The target was a putative quinol monooxygenase from Acuticoccus, possibly a single domain of the full protein. Its binding site combined an acid-rich helical stretch with nearby strand and loop residues, and the binder was a 124-residue nanobody. Every structure and binding outcome described here came from computer prediction, not from measurement.

Target sequence: MPKVAILPIFELRPGCRPDFVARVKRQRDDTLREEPGCLRFDVLEPDIASDRVVLYEVYETQDDLDRHRETAHYASFREDTDPLVQSVDRSVFTVLD

Starting nanobody: EVQLVESGGGLVRAGGSLRLSCAASLRISSDDIRYIGWFRQDPGKEREFVAAINWRSGTTSYPDSVKGRFTISKDNARNAVYLQMNNLKPEDTAVYYCAVMLRSNGGYPTFSYWGQGTQVTVSS

Folding the sequences together gives this model.
Amino acid sequence: MPKVAILPIFELRPGCRPDFVARVKRQRDDTLREEPGCLRFDVLEPDIASDRVVLYEVYETQDDLDRHRETAHYASFREDTDPLVQSVDRSVFTVLD
Amino acid sequence: EVQLVESGGGLVRAGGSLRLSCAASLRISSDDIRYIGWFRQDPGKEREFVAAINWRSGTTSYPDSVKGRFTISKDNARNAVYLQMNNLKPEDTAVYYCAVMLRSNGGYPTFSYWGQGTQVTVSS
Repeated sequence: MPKVAILPIFELRPGCRPDFVARVKRQRDDTLREEPGCLRFDVLEPDIASDRVVLYEVYETQDDLDRHRETAHYASFREDTDPLVQSVDRSVFTVLD
Repeated sequence: EVQLVESGGGLVRAGGSLRLSCAASLRISSDDIRYIGWFRQDPGKEREFVAAINWRSGTTSYPDSVKGRFTISKDNARNAVYLQMNNLKPEDTAVYYCAVMLRSNGGYPTFSYWGQGTQVTVSS
């Protein structure tokens, strides 16, 4: 089965970027430590100062991505960060070889 | 289903303090509440996020503009939240609104129930 990727683009509420970045770095560390199916998890900042943060995540299978979203640590991340987020753009991609 | 009433606004000099209160009247289980928060709005502008508290855990969130000066707290027994505002600045002048974020039924939840607002005016 092909690998899957997601590229969440978070538009954060003004002044909330530092707290969001600190928290999502913990989510990255938890995901990489606890989920063998997570192959990559990068936290990206735009080249220009902005209230956006982008994640680049790669999972071995779609089932691994689905399982990621069921974890307790993912739920905790959402609980802590949802009030900081103005909007998010999410799509799922298939990794081409 | 949720009614919110803010109080405690007023006129204060720069450097002063105010404490806002938000009383919630719930016709739903408090277990459905994720966050109660404060927003503020200048005329002609979008509402700006000021603070939120997780209703279950008590975890708080603030933007940089108010961090260290404002403190949100809750009293679950009274279905109330408070915003302690210290070291107030003229740029804190706004109508302050209390708002509730309910648990999501999918997707990203929003603050969906709002009070009528209370005016805060900070004179220089």

Residues are numbered sequentially along each chain, without an antibody numbering scheme. At the start, the nanobody's CDR loops gathered around target R78, E79, D82 and P83, with CDR3 reaching over to F10, V88 and R90. Its framework met target R13, G15, C16 and D19. Each variant was built from the best design so far, called the template, and compared with it. Mutated positions always belong to the binder.

For P to T at position 109, the predicted binding outlook was strongly negative. In the template, this CDR3 proline rested against target D82, but with threonine there was no reliable model of the complex. Proline restricts the backbone, so it may have been shaping the loop as well as touching the target.

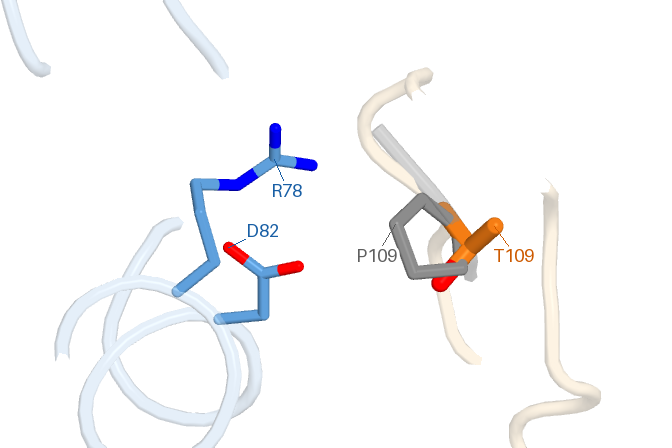
P to T at position 109 near target R78 and D82, with the old side chain in gray, the new one in orange and target residues in blue. The close-ups each come from a single predicted structure, whose polar contacts are dashed; a bond that most other predictions lack is treated as absent in the text.

The next mutation modeled was F to D at position 111, and it appeared to impair binding severely. F111, also in CDR3, had lain against target P83, a natural partner for an aromatic ring. Aspartate offered a small, charged group in place of that broad nonpolar face, and the nanobody found no convincing placement.

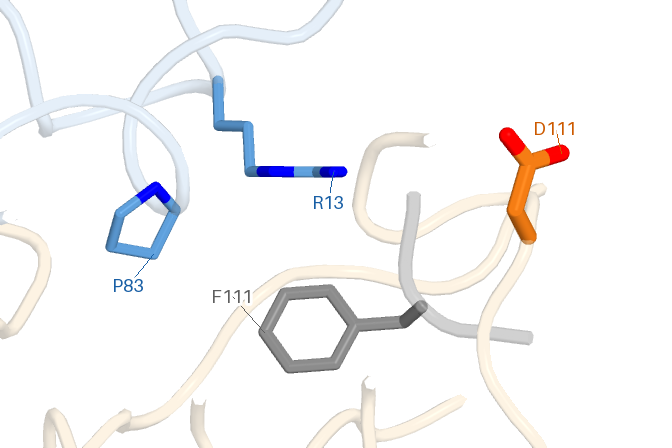
F to D at position 111, laid onto the template's pose, with target R13 and P83.

When M to A at position 101 was applied, predicted binding fell sharply. The CDR3 methionine had leaned on target D82. Alanine has almost none of its reach and may have left a gap at the interface or within the loop, though the model was too uncertain to show either.

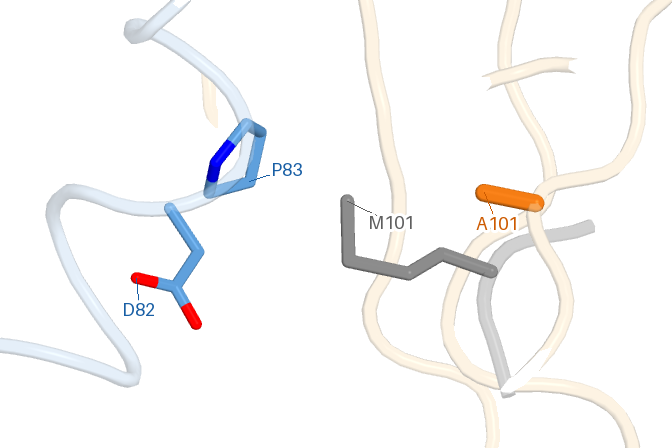
M to A at position 101, with target D82 and P83.

According to the prediction, F to M at position 111 made the binder far worse at holding the target. Methionine kept the position nonpolar and fairly large, yet no dependable complex emerged. Greasiness alone was apparently insufficient, and the flat, rigid ring beside target P83 may have mattered.

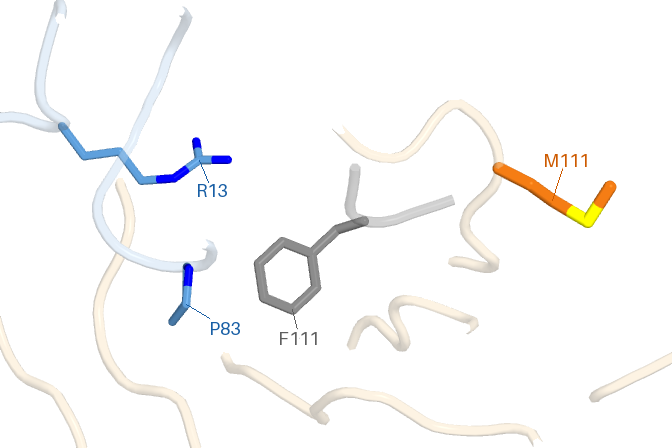
F to M at position 111, laid onto the template's pose, with target R13 and P83.

Pairing R to A at position 103 with F to G at position 111 gave a very poor predicted outlook. R103 in CDR3 had only grazed target E79, while glycine removed the whole side chain that had met P83. The binding arrangement became uncertain. That fit the earlier results at 111, but the effect of A103 could not be separated out.

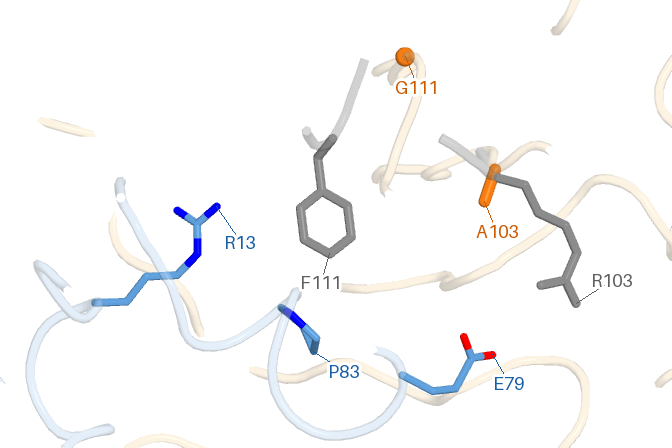
R to A at position 103 and F to G at position 111, laid onto the template's pose, with target R13, E79 and P83.

Modeling R to Q at position 34 suggested improved binding. The CDR1 arginine had formed salt bridges with target E79 and D82, pressed against D82 and hydrogen bonded to the backbone of R78. Glutamine replaced these with hydrogen bonds to E79 and D82, while binder Y108 lost its contact with D82.

The contacts alone did not explain the gain. One possibility is that a neutral donor could satisfy the acids without bringing more positive charge near target R78. This variant became the template.

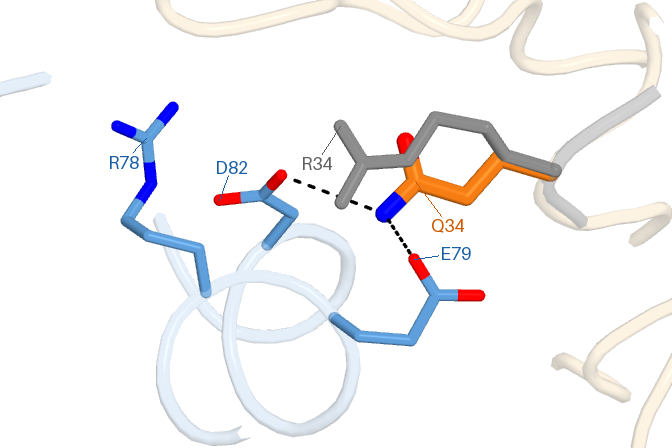
R to Q at position 34, with target R78, E79 and D82.

With Y to K at position 35, computed binding dropped steeply. This CDR1 tyrosine had hydrogen bonded to the backbone of target E79 while sitting against P83. Lysine might seem suited to an acidic helix, but it produced no trustworthy complex, perhaps because a flexible chain could not replace a ring with a firmly positioned hydroxyl.

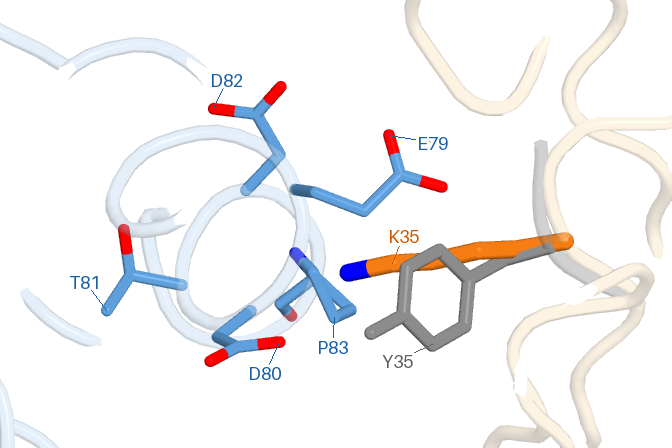
Y to K at position 35, laid onto the template's pose, with target E79, D82 and P83.

The prediction for Y to F at position 35 together with Y to M at position 108 was a much weaker hold on the target. F35 touched target E79 and P83 but lacked the hydroxyl for the backbone hydrogen bond. In CDR3, Y108 had nestled among target F10, R78, V88 and R90, whereas methionine met only S87. Either loss could have been responsible.

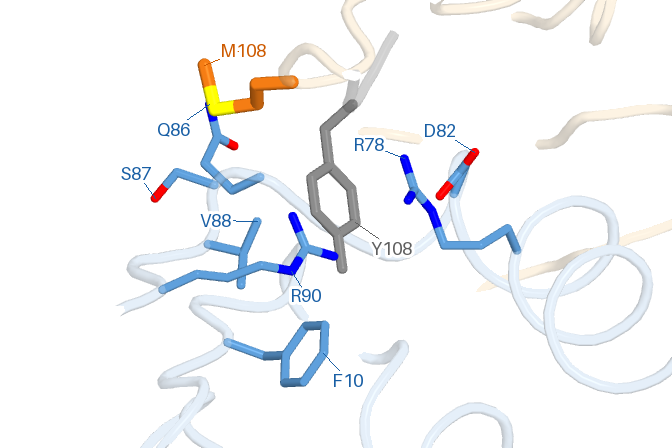
Y to M at position 108, with target residues including F10, R78, S87, V88 and R90.

The modeled outlook for V in place of F at position 111 was decidedly unfavorable. In this template, the phenylalanine touched target R13 as well as P83. Short, branched valine probably could not cover the same space, and the prediction failed to settle on a binding mode.

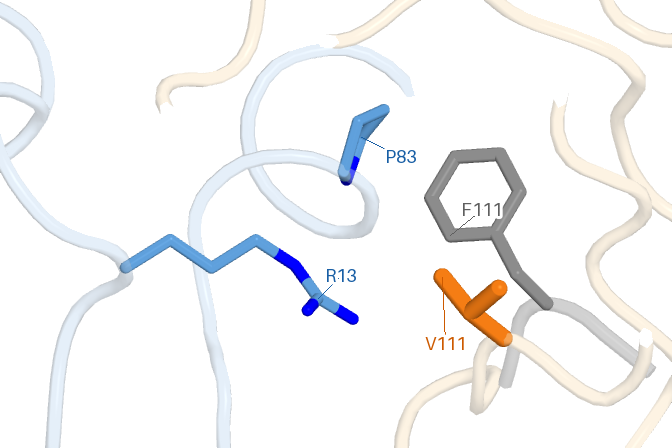
F to V at position 111, with target R13 and P83.

Another variant combined Y to W at position 35 with N to D at position 54, and in the model it badly impaired binding. Tryptophan put a bulkier ring, with no hydroxyl, where tyrosine had met target E79 and P83. In CDR2, N54 had hydrogen bonded to E79, which aspartate would tend to repel. With no credible complex to inspect, neither mutation could be singled out.

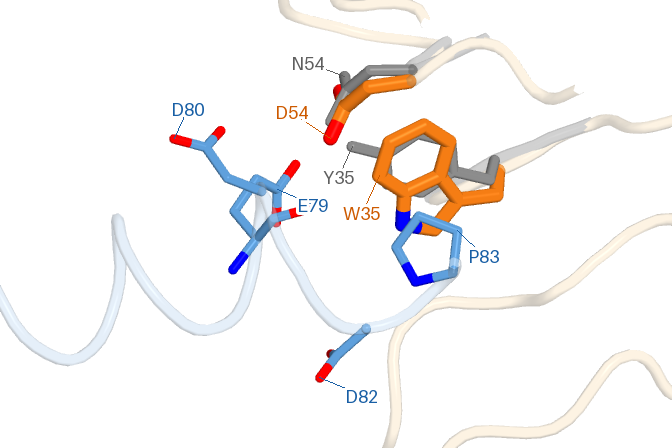
Y to W at position 35 and N to D at position 54, laid onto the template's pose, with target E79, D80, D82 and P83.

Applying R to K at position 103 and Y to E at position 108 lowered predicted binding. R103 had a salt bridge with target E79 in this template, and lysine made no consistent contact. E108 formed salt bridges with target R78 and R90 and still touched V88, but it lost F10 and sat near the like charge of D82. The new charge pairs apparently did not cover the combined costs.

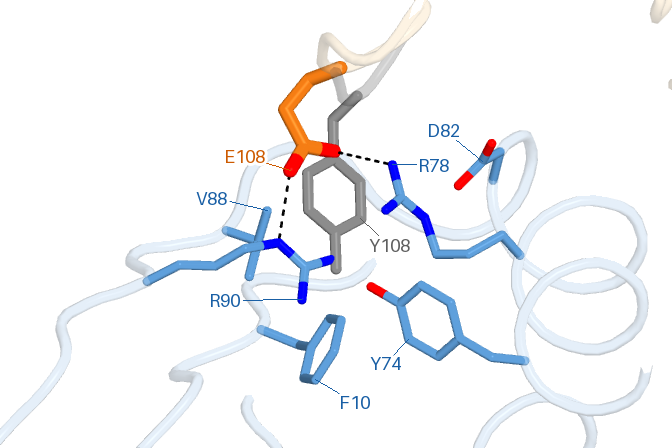
Y to E at position 108, with target residues including F10, R78, D82, V88 and R90.

By the model's account, M to I at position 101 left the binder much less able to hold the target. Isoleucine is about as large as the methionine that touched target D82, but it branches next to the backbone. As with alanine, the placement was unreliable, suggesting that a long, flexible side chain suited this spot.

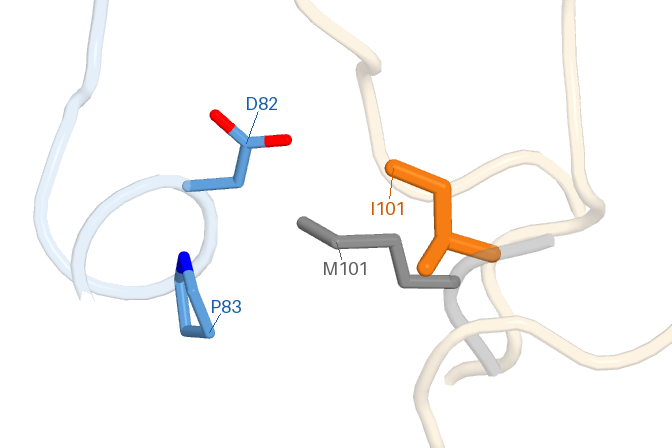
M to I at position 101, with target D82 and P83.

For Q to E at position 34, the computed outlook was very poor. Glutamine had hydrogen bonded to target E79 and D82. Glutamate has nearly the same shape but replaces the donor with a negative charge, so repulsion from those acids was a likely reason that no well-defined complex formed.

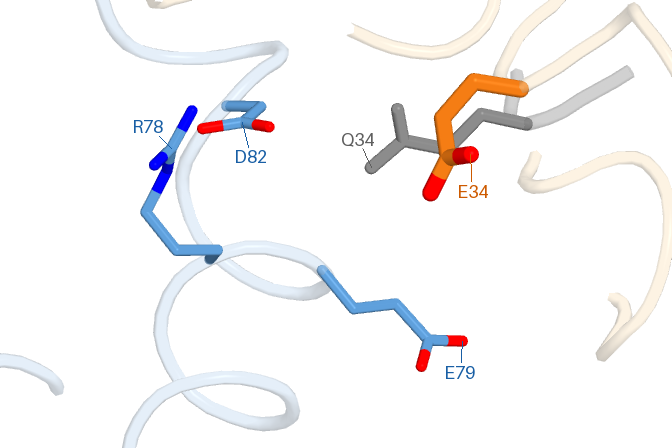
Q to E at position 34, with target R78, E79 and D82.

S to N at position 61 was modeled alongside R to E at position 103, and binding appeared to suffer greatly. S61 in CDR2 had only brushed target D80, P83 and L84, and asparagine added bulk there. Glutamate reversed the charge that had paired with target E79. Crowding or repulsion could have contributed, but the model was too unsure of the complex to tell.

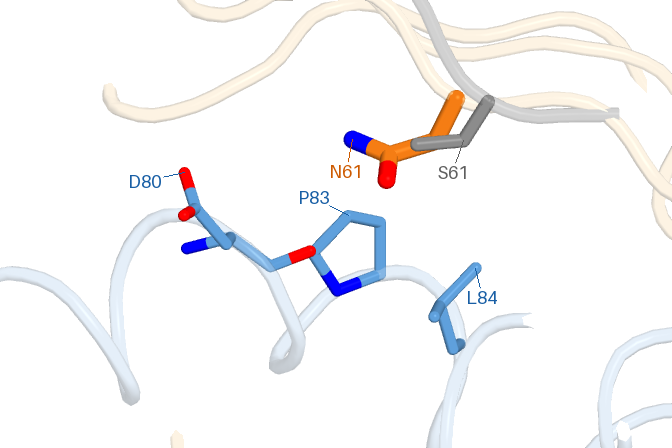
S to N at position 61, with target D80, P83 and L84.

When N to G at position 54 and Y to F at position 108 were applied, predicted binding went up. Glycine gave up the hydrogen bond to target E79 and hardly reached it, but binder S57 now rested against E79 and hydrogen bonded to it. The smaller, more flexible glycine may have let CDR2 settle differently.

F108 kept the tyrosine's contacts with target F10, R78, V88 and R90, suggesting that the ring did that work without needing a hydroxyl. Neither mutation could be credited alone, and both went into the new template.

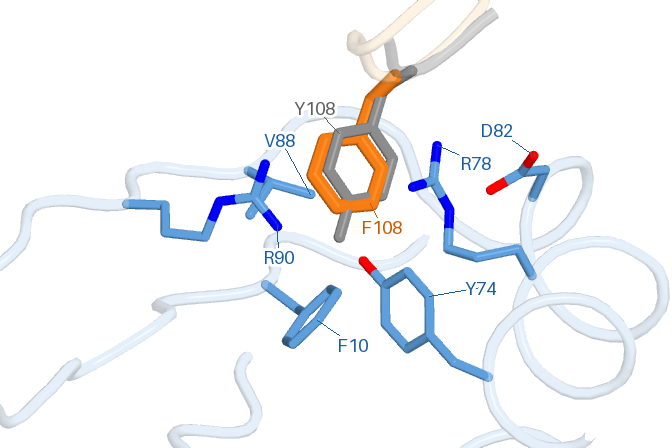
Y to F at position 108, with target residues including F10, R78, V88 and R90.

According to the prediction, Q to Y at position 34 with F to Y at position 108 made the binder better at holding the target. In this template, Q34 had hydrogen bonded only to target D82. Tyrosine kept that bond, added one to the backbone of R78 and lay against E79 and D82. Position 108 retained the same partners.

Elsewhere, binder Y35 stopped pressing on target E79, M101 left D82 and F111 left P83. The broader contact at 34 plausibly outweighed these losses, although that mutation was not tested alone. Both tyrosines were carried forward.

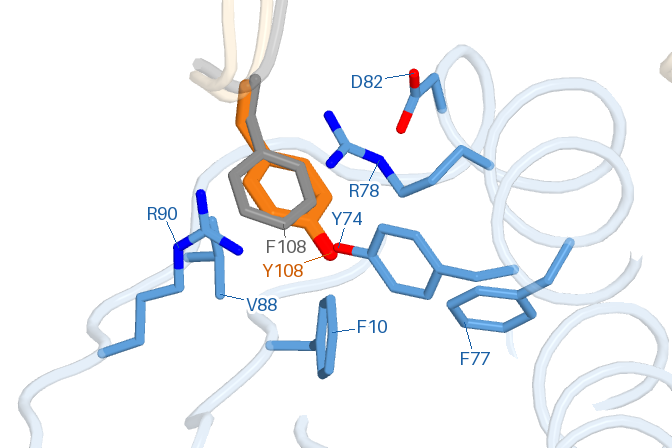
F to Y at position 108, with target residues including F10, R78, V88 and R90.

The predicted outlook for G to Q at position 54 plus S to D at position 57 was negative. Q54 gained a hydrogen bond to target E79, but D57 traded serine's close, hydrogen-bonded fit for a negative charge beside that same glutamate. Repulsion may have outweighed the new bond, or losing glycine may have constrained the loop.

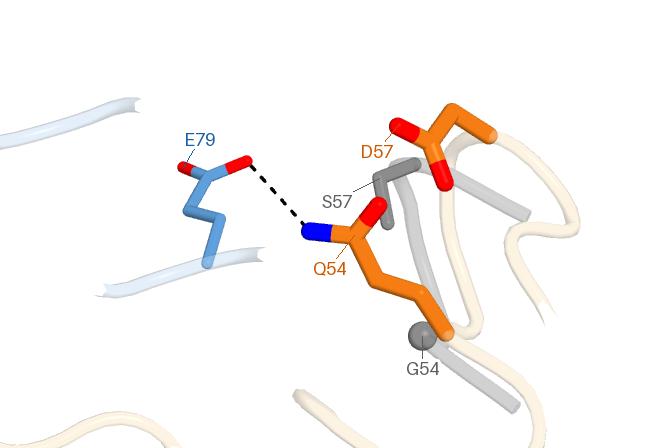
G to Q at position 54 and S to D at position 57, with target E79.

Modeling Y to L at position 35 with P to V at position 109 pointed to a large loss of binding. Leucine removed the ring beside target P83 and the hydroxyl that reached the E79 backbone, while valine replaced the rigid proline against D82. No reliable complex resulted, echoing earlier variants at both positions without revealing which mattered more.

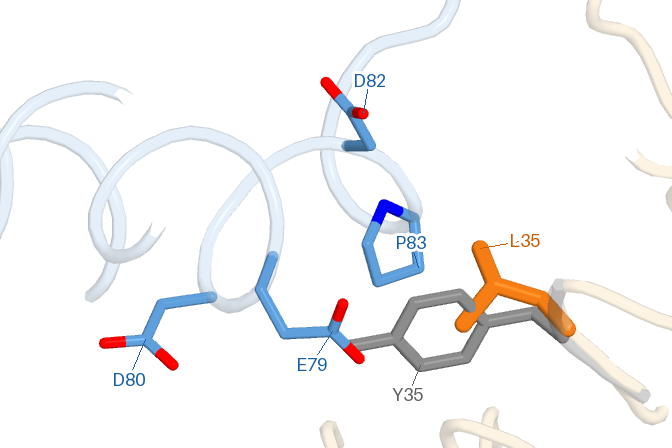
Y to L at position 35, laid onto the template's pose, with target E79, D80, D82 and P83.

The best design overall was the template carrying Y34, G54 and Y108. Since position 108 had returned to tyrosine, it differed from the start only by R to Y at position 34 and N to G at position 54. Its predicted binding was far better than the starting nanobody's, and its interface was modeled with confidence.

Final nanobody: EVQLVESGGGLVRAGGSLRLSCAASLRISSDDIYYIGWFRQDPGKEREFVAAIGWRSGTTSYPDSVKGRFTISKDNARNAVYLQMNNLKPEDTAVYYCAVMLRSNGGYPTFSYWGQGTQVTVSS

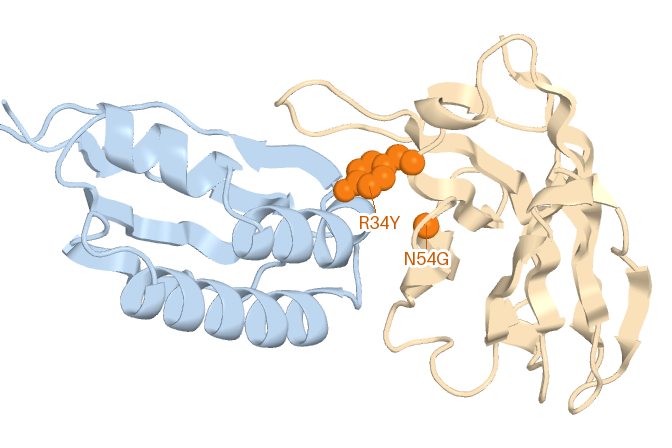
The whole final complex, with the target in pale blue, the binder in pale orange and side chains that differ from the start as orange spheres.

Against this target, the predictions favored neutral hydrogen-bonding groups along the acidic helix: binder Y34 at target R78, E79 and D82, Y35 at the E79 backbone and P83, and S57 at E79, accompanied by G54. They favored an aromatic ring, tyrosine or phenylalanine, at position 108 among target F10, R78, V88 and R90. They also favored keeping P109 against D82, F111 against R13, and M101, which may have supported CDR3 even without a final target contact. The unmutated framework completed the interface, with binder F39, F49, P63 and D64 around target R13, G15 and C16, and K67 paired with D19.

The predictions argued against placing acids near target E79 and D82, exchanging the rings at 35, 108 and 111 for nonaromatic side chains, or replacing M101 or P109. Much of that evidence came from paired mutations, but it pointed toward well-fitted rings and neutral donors more than toward extra salt bridges.